The surface this binder covers on a MarR family transcriptional regulator takes in two helices, a strand near the N-terminus and nearby loops. The binder is an antibody Fv.

Target: MRLRLERVYEPPPHPDGIRILVDRLWPRGLSKAKAGIDFWAKEVAPSNELRDWYQHELEKWPEFRRRYREELKNNDAAVKELIAKLGNGNATLLFGSRELNHNNAVVLKEYLETLR

Starting design: VH: QVQLVQSGAEVKKPGASVKVSCKASGYTITKHGLNWVRQAPGQGLEWMGWIIIKLGVANYAQKVQGRVTMTADTSTSTAYMDLRSLRSDDTAVYYCARYDRLGGIQTMAVWGQGTTVTVSS VL: DIVMTQTPLSLSVTPGQPASISCKSSQSLVFDDGNTFLYWYLQKPGQPPQLLIYKVSNRFSGVPDRFSGSGSGTDFTLKISRVEAEDVGIYYCMQNFNGAPTFGQGTKVEIK

Folding the sequences together gives this model.
Amino acid sequence: MRLRLERVYEPPPHPDGIRILVDRLWPRGLSKAKAGIDFWAKEVAPSNELRDWYQHELEKWPEFRRRYREELKNNDAAVKELIAKLGNGNATLLFGSRELNHNNAVVLKEYLETLR
Amino acid sequence: QVQLVQSGAEVKKPGASVKVSCKASGYTITKHGLNWVRQAPGQGLEWMGWIIIKLGVANYAQKVQGRVTMTADTSTSTAYMDLRSLRSDDTAVYYCARYDRLGGIQTMAVWGQGTTVTVSS
Amino acid sequence: DIVMTQTPLSLSVTPGQPASISCKSSQSLVFDDGNTFLYWYLQKPGQPPQLLIYKVSNRFSGVPDRFSGSGSGTDFTLKISRVEAEDVGIYYCMQNFNGAPTFGQGTKVEIK
């Protein structure tokens, strides 16, 4: 599988493939059908503590990345469920943050690529 | 040195099962995905599936879905491919191949020596 | 499935002469991140496949520089500038665009 990253609030012109939300909180103002979300992988998202600490402060990015990778290493059950939903085809990981390059979905994609 | 050493040749009858082993050395097997690829006599290469050994999660090629199980035993550093309900067209050399990340993409760079499986009555 | 089509299926080459193998994919192998998931393998007689080229044109460690890969999108080429006796075998292109690899039919290269 190959993974796209896409902000959930952007119009979804992308090709067929499963679309999975990887945030702990549901995006405000969007229904599952309207956003084209096939699965909500809530349990793979950063802990509330880590999310609250980071708040997308860019000087914290290297430590956020390190701490979130550690959370993922200790969360095999959620990671296994996510991989089962992704299957063999190309897929999209959806996130809510306006920060396109320094968010949880970026770290998650990198982590999943190290497993295979 | 990184090495994949496979079990020896097998002769089976139609309807039987075969379990091919792939013993890894020189690396920690949970840090790399493993593929299985086969080659029928005089034919090309056919991918059968891969396993994420850390999680015990496998994905299978559609052609063999339902007949194949890929597993690993981390305590012995050995991966397995179990193919059931054998048919004569399952006669092939079976390879294990480790993913390496090269230039940012997953690449089958390290291969086992192959295991010949012959299915005949 | 992404179909990989190689031409020719067989080559007979005088030692020291160049060889060229074409590979076409049924769809683009370029992903959104800019990576192109095209590989070349050589299978020498009695041996497992060995990696020659990854990402269209990158030679794997230990592969002689007489091997070069090129191409884009759906059309790819492997060239051997001067074929040597050790280059005999079957050459395969492979794609891994969506994590379900498929191989070309193979091109048998032999010395005449």

Every structure and binding verdict here comes from computation rather than measurement. Binder residues are marked VH or VL, all others belong to the target, and numbering runs sequentially along each chain. Each step mutates the current lead, the best design so far.

Q: I only have budget for improvements. Does VH Gln106 to His qualify?

A: It qualifies; predicted binding goes up. In CDR-H3, histidine keeps glutamine's hydrogen bond to the Glu113 backbone and its contact with Arg116. It also rests against Glu113, suggesting that the flat ring fits more snugly. This becomes the current lead.

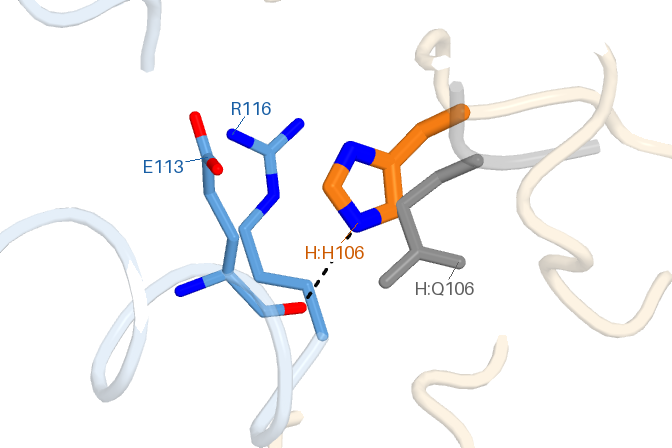
VH Gln106 to His, with the old side chain gray, the new one orange, and target Glu113 and Arg116 blue. Only one of the repeated predictions is pictured each time, with dashes for its possible hydrogen bonds; the text goes by what most predictions agree on, which may be fewer bonds.

Q: Where does VH His32 to Asp with VH Arg101 to His stand?

A: Far behind the current lead in predicted binding. VH His32 only grazes Leu115 and Arg116, while VH Arg101 forms a salt bridge with Glu113. A mostly neutral histidine would probably forfeit that attraction, but no reliable pose emerges to confirm it.

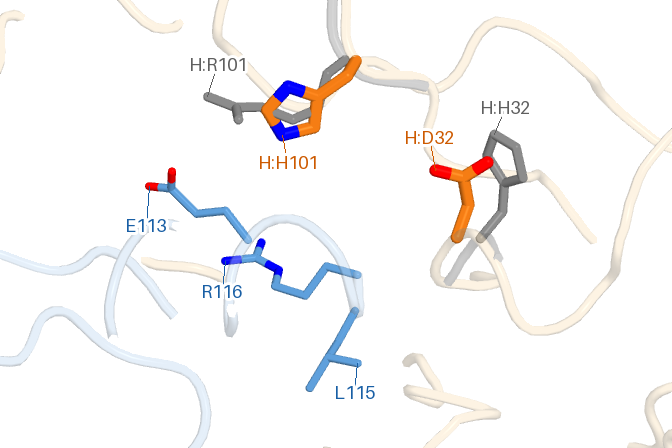
VH His32 to Asp and VH Arg101 to His, laid onto the earlier pose near Glu113, Leu115 and Arg116.

Q: Is VH Gly33 to Arg with VH Leu55 to Ile a help, a hindrance or neither?

A: A large predicted hindrance. VH Gly33 bonds backbone to backbone with Arg116, and VH Leu55 lies against Asp76. An added arginine might crowd and repel Arg116, though the variant cannot be placed with confidence.

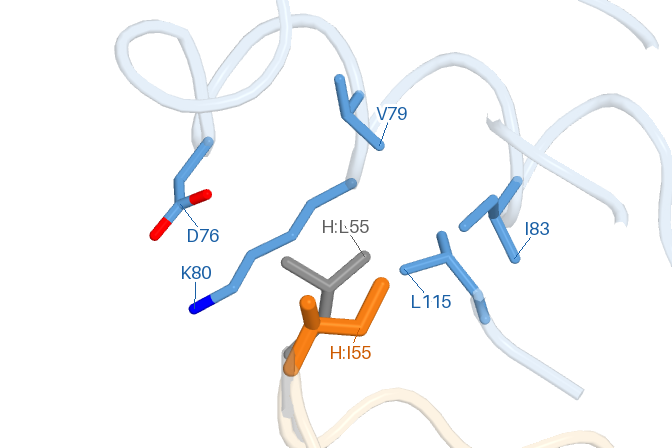
VH Leu55 to Ile near Asp76, Val79 and Lys80.

Q: After VH His106 to Asn, how well does the antibody bind?

A: Much less well, by prediction. The residue leaves Glu113 and Arg116 to hydrogen-bond with Asn88, and VH Gly33 loses its bond to Arg116. Asparagine may be too short to reach the Glu113 backbone.

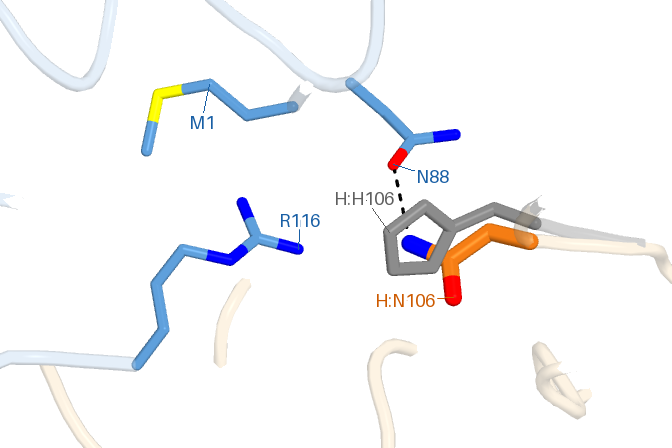
VH His106 to Asn near Asn88 and Arg116, with the old binder laid onto the new pose.

Q: Does VH Ile52 to Leu with VL Phe37 to Leu earn a place in my budget?

A: It doesn't; predicted binding falls sharply. VH Leu52 retains Ile83 and Leu115 but loses Arg116, while VL Leu37 still touches Arg2. The salt bridge from VH Lys54 to Asp76 and the backbone bond from VL Asn96 to Arg2 disappear. Both positions stay hydrophobic, so shape probably matters.

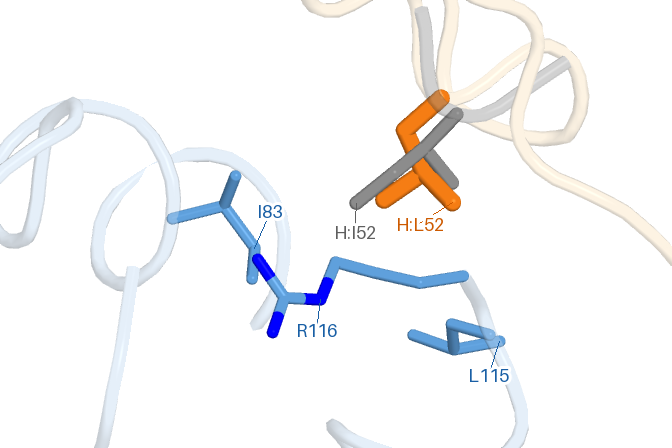
VH Ile52 to Leu beside Ile83, Leu115 and Arg116.

Q: How does VH Arg101 to Lys with VH His106 to Gln compare with the current lead?

A: It is predicted to trail. Lysine keeps the positive charge but loses the Glu113 salt bridge, and glutamine moves to Asn88. The pose shifts, taking VH Ile52 off Ile83 and Leu115. Either mutation could contribute.

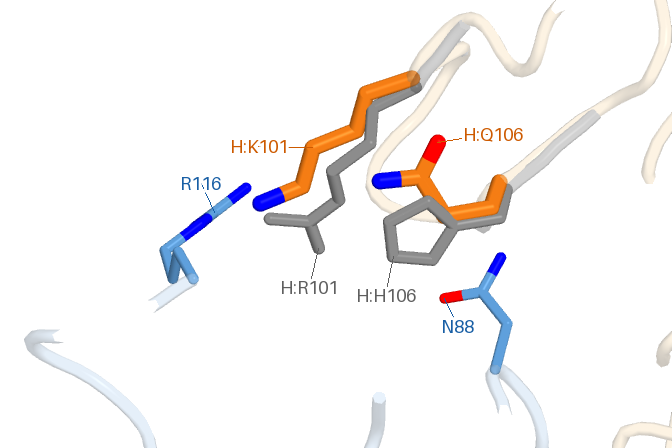
VH Arg101 to Lys and VH His106 to Gln with Asn88 and Arg116, the old binder laid onto the new pose.

Q: What is your verdict on VH Lys31 to Ile with VH Leu55 to Gln?

A: A major hindrance to computed binding. In the current lead, VH Lys31 brushes Thr114 and VH Leu55 sits against Asp76. The variant has no dependable pose, so contacts cannot explain the drop.

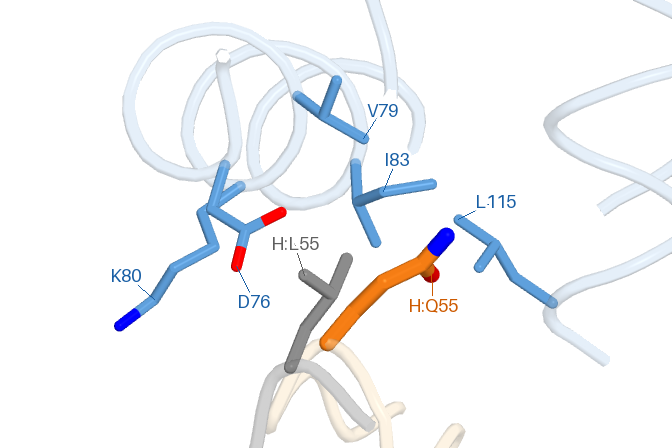
VH Leu55 to Gln, laid onto the earlier pose near Asp76, Val79 and Lys80.

Q: After VH His106 to Gln and VL Asn98 to Trp, how is binding?

A: Predicted to be weaker. Glutamine bonds to the backbone of Arg116 instead of Glu113. In CDR-L3, tryptophan replaces glancing contacts with packing against Asp16, Gly17 and Asn90, while VL Phe97 loses its backbone bond to Arg2. Undoing the first step probably costs something; tryptophan's share is unclear.

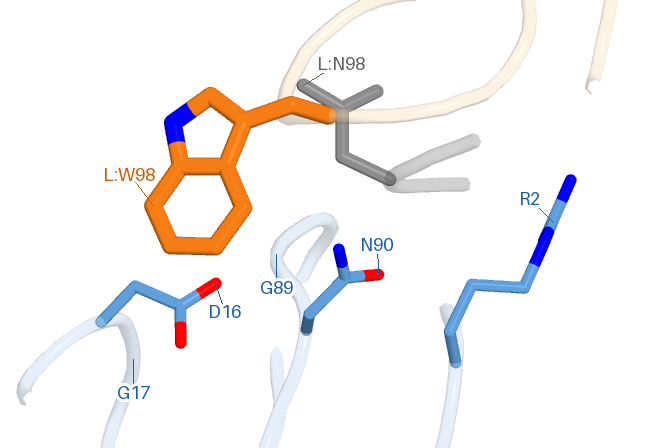
VL Asn98 to Trp beside Asp16, Gly17 and Asn90.

Q: Does VL Asp32 to Asn with VL Ala100 to Thr qualify as an improvement?

A: No; modelled binding drops steeply. Asparagine trades the Arg4 salt bridge for hydrogen bonds to Arg4, Asp16 and Thr92, and threonine loses alanine's faint touch on Asn88. The pose shifts, breaking the VH Gly33 bond to Arg116. The new bonds apparently fail to compensate.

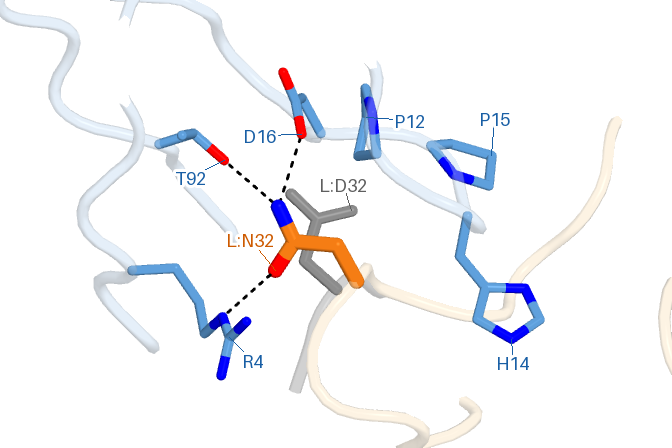
VL Asp32 to Asn near Arg4, Asp16 and Thr92, with the old binder laid onto the new pose.

Q: Where would you place VH Arg101 to Tyr with VH His106 to Tyr?

A: Far behind, as computed. VH Tyr106 preserves histidine's contacts, but VH Tyr101 finds no lasting partner. The missing Glu113 salt bridge is a plausible cause, although this pair does not isolate it.

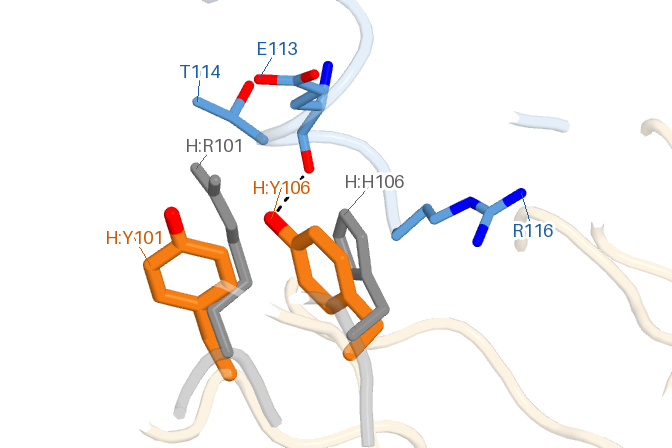
VH Arg101 to Tyr and VH His106 to Tyr with Glu113, Thr114 and Arg116.

Q: Does VH Val57 to Ile with VL Phe37 to Ile help or hinder?

A: It hinders predicted binding. VH Ile57 keeps Lys80 and Ile83, and VL Ile37 keeps Arg2. VL Asp33 gains a salt bridge to Arg2, but VL Asn96 loses its bond there, as in the variant with VL Leu37. An aromatic ring may position Arg2 better.

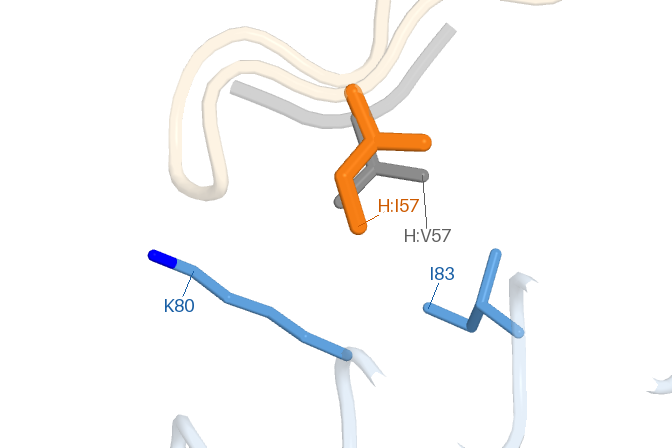
VH Val57 to Ile beside Lys80 and Ile83.

Q: After VL Phe37 to Tyr and VL Asn96 to Asp, how well does it bind?

A: Better than before, the prediction says. Tyrosine keeps a ring against Arg2, while aspartate retains the backbone bond and adds a salt bridge to it. Pairing those charges probably helps, though neither mutation is tested alone. Both enter the current lead.

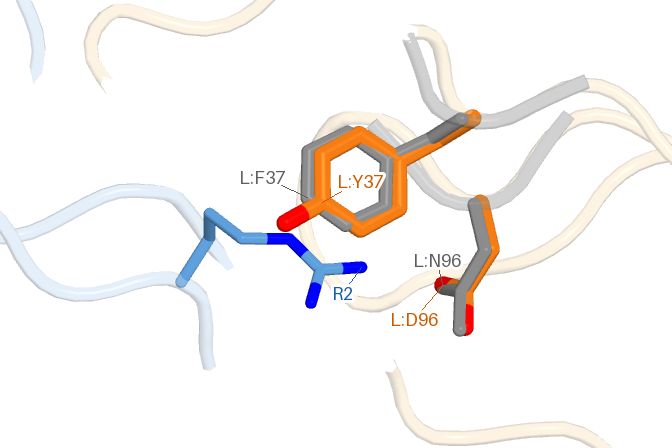
VL Phe37 to Tyr and VL Asn96 to Asp beside Arg2.

Q: Is VH Leu55 to Ile with VH Asn59 to His worth paying for?

A: It isn't; expected binding goes down. Both CDR-H2 residues gain contact with Ile83, but their respective hydrogen bonds to Lys80 and the Gly87 backbone vanish. The extra packing seems a poor exchange.

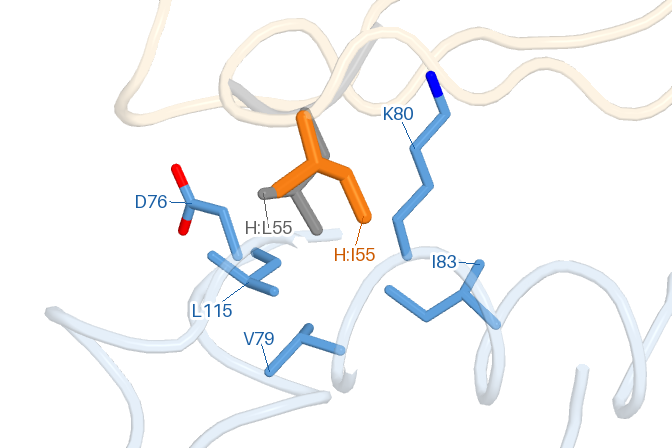
VH Leu55 to Ile with Asp76, Val79, Lys80 and Ile83.

Q: Where does VH Ile53 to Pro with VL Ala100 to Pro stand?

A: Ahead in predicted binding. Like their predecessors, VH Pro53 makes no steady contact and VL Pro100 only skims Asn88. Elsewhere, VH Trp50 gains a hydrogen bond to Asn88 and VL Asn98 one to the Asn90 backbone, while VH Leu55 releases Lys80. Proline restricts the backbone and may favor useful loop shapes. Both mutations are carried forward.

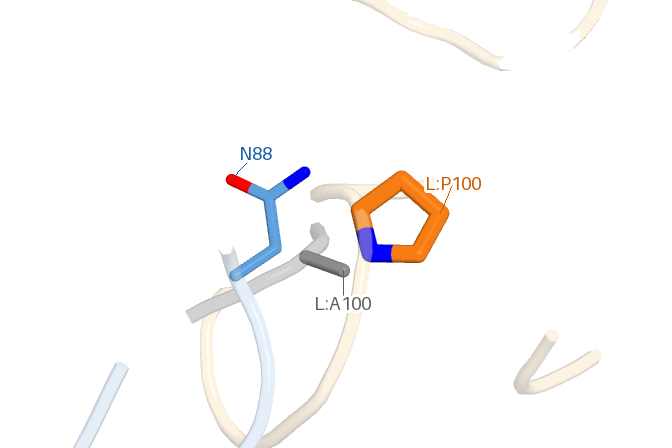
VL Ala100 to Pro beside Asn88.

Q: Your verdict, please, on VH Gly33 to Asp with VL Phe31 to Asn?

A: A severe hindrance, as modelled. Aspartate swaps glycine's backbone bond to Arg116 for a salt bridge. Asparagine hydrogen-bonds to Asn90 but gives up the ring's packing across Arg2, Leu3 and Arg4. The pose shifts and VH Ile52 leaves Ile83 and Leu115, losses that seem to outweigh the new charge pair.

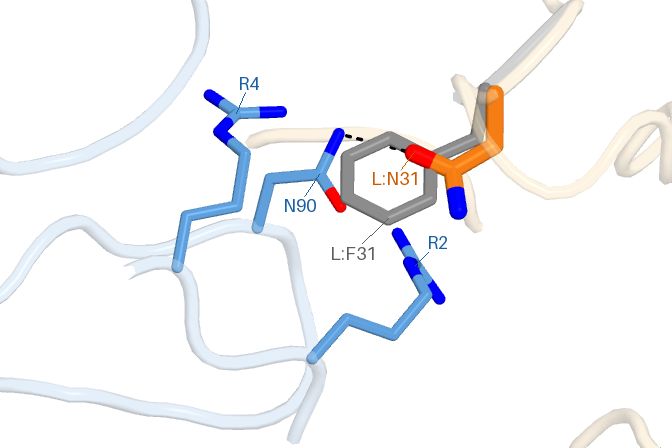
VL Phe31 to Asn near Arg2, Arg4 and Asn90, with the old binder laid onto the new pose.

The best design carries VH Ile53 to Pro, VH Gln106 to His, VL Phe37 to Tyr, VL Asn96 to Asp and VL Ala100 to Pro. It is predicted to bind far better than the start, with a confidently modelled interface.

Final design: VH: QVQLVQSGAEVKKPGASVKVSCKASGYTITKHGLNWVRQAPGQGLEWMGWIIPKLGVANYAQKVQGRVTMTADTSTSTAYMDLRSLRSDDTAVYYCARYDRLGGIHTMAVWGQGTTVTVSS VL: DIVMTQTPLSLSVTPGQPASISCKSSQSLVFDDGNTYLYWYLQKPGQPPQLLIYKVSNRFSGVPDRFSGSGSGTDFTLKISRVEAEDVGIYYCMQDFNGPPTFGQGTKVEIK

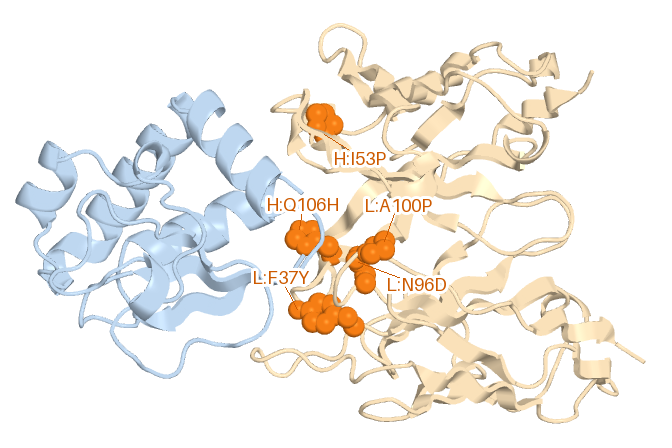
The final complex, with the target pale blue, the binder pale orange and side chains that differ from the start as orange spheres.

Against this target, the predictions favor complementary charges: VL Asp96 for Arg2, VL Asp32 for Arg4, VH Lys54 for Asp76 and VH Arg101 for Glu113. They favor aromatic VL Phe31 and VL Tyr37 along the N-terminal strand, and aliphatic VH Ile52, VH Leu55 and VH Val57 against the helices. At the C-terminus, tiny VH Gly33 and flat VH His106 bond to the target's backbone, while VH Trp50, VH Asn59 and VL Asn98 supply hydrogen bonds around Asn88. The two prolines may support this arrangement indirectly.

The predictions argue against enlarging VH Gly33, replacing VH His106 with asparagine, removing those aromatic rings or giving up established salt bridges, even for added contacts elsewhere. Most mutations come in pairs, so the evidence for a single position is firmest at VH His106.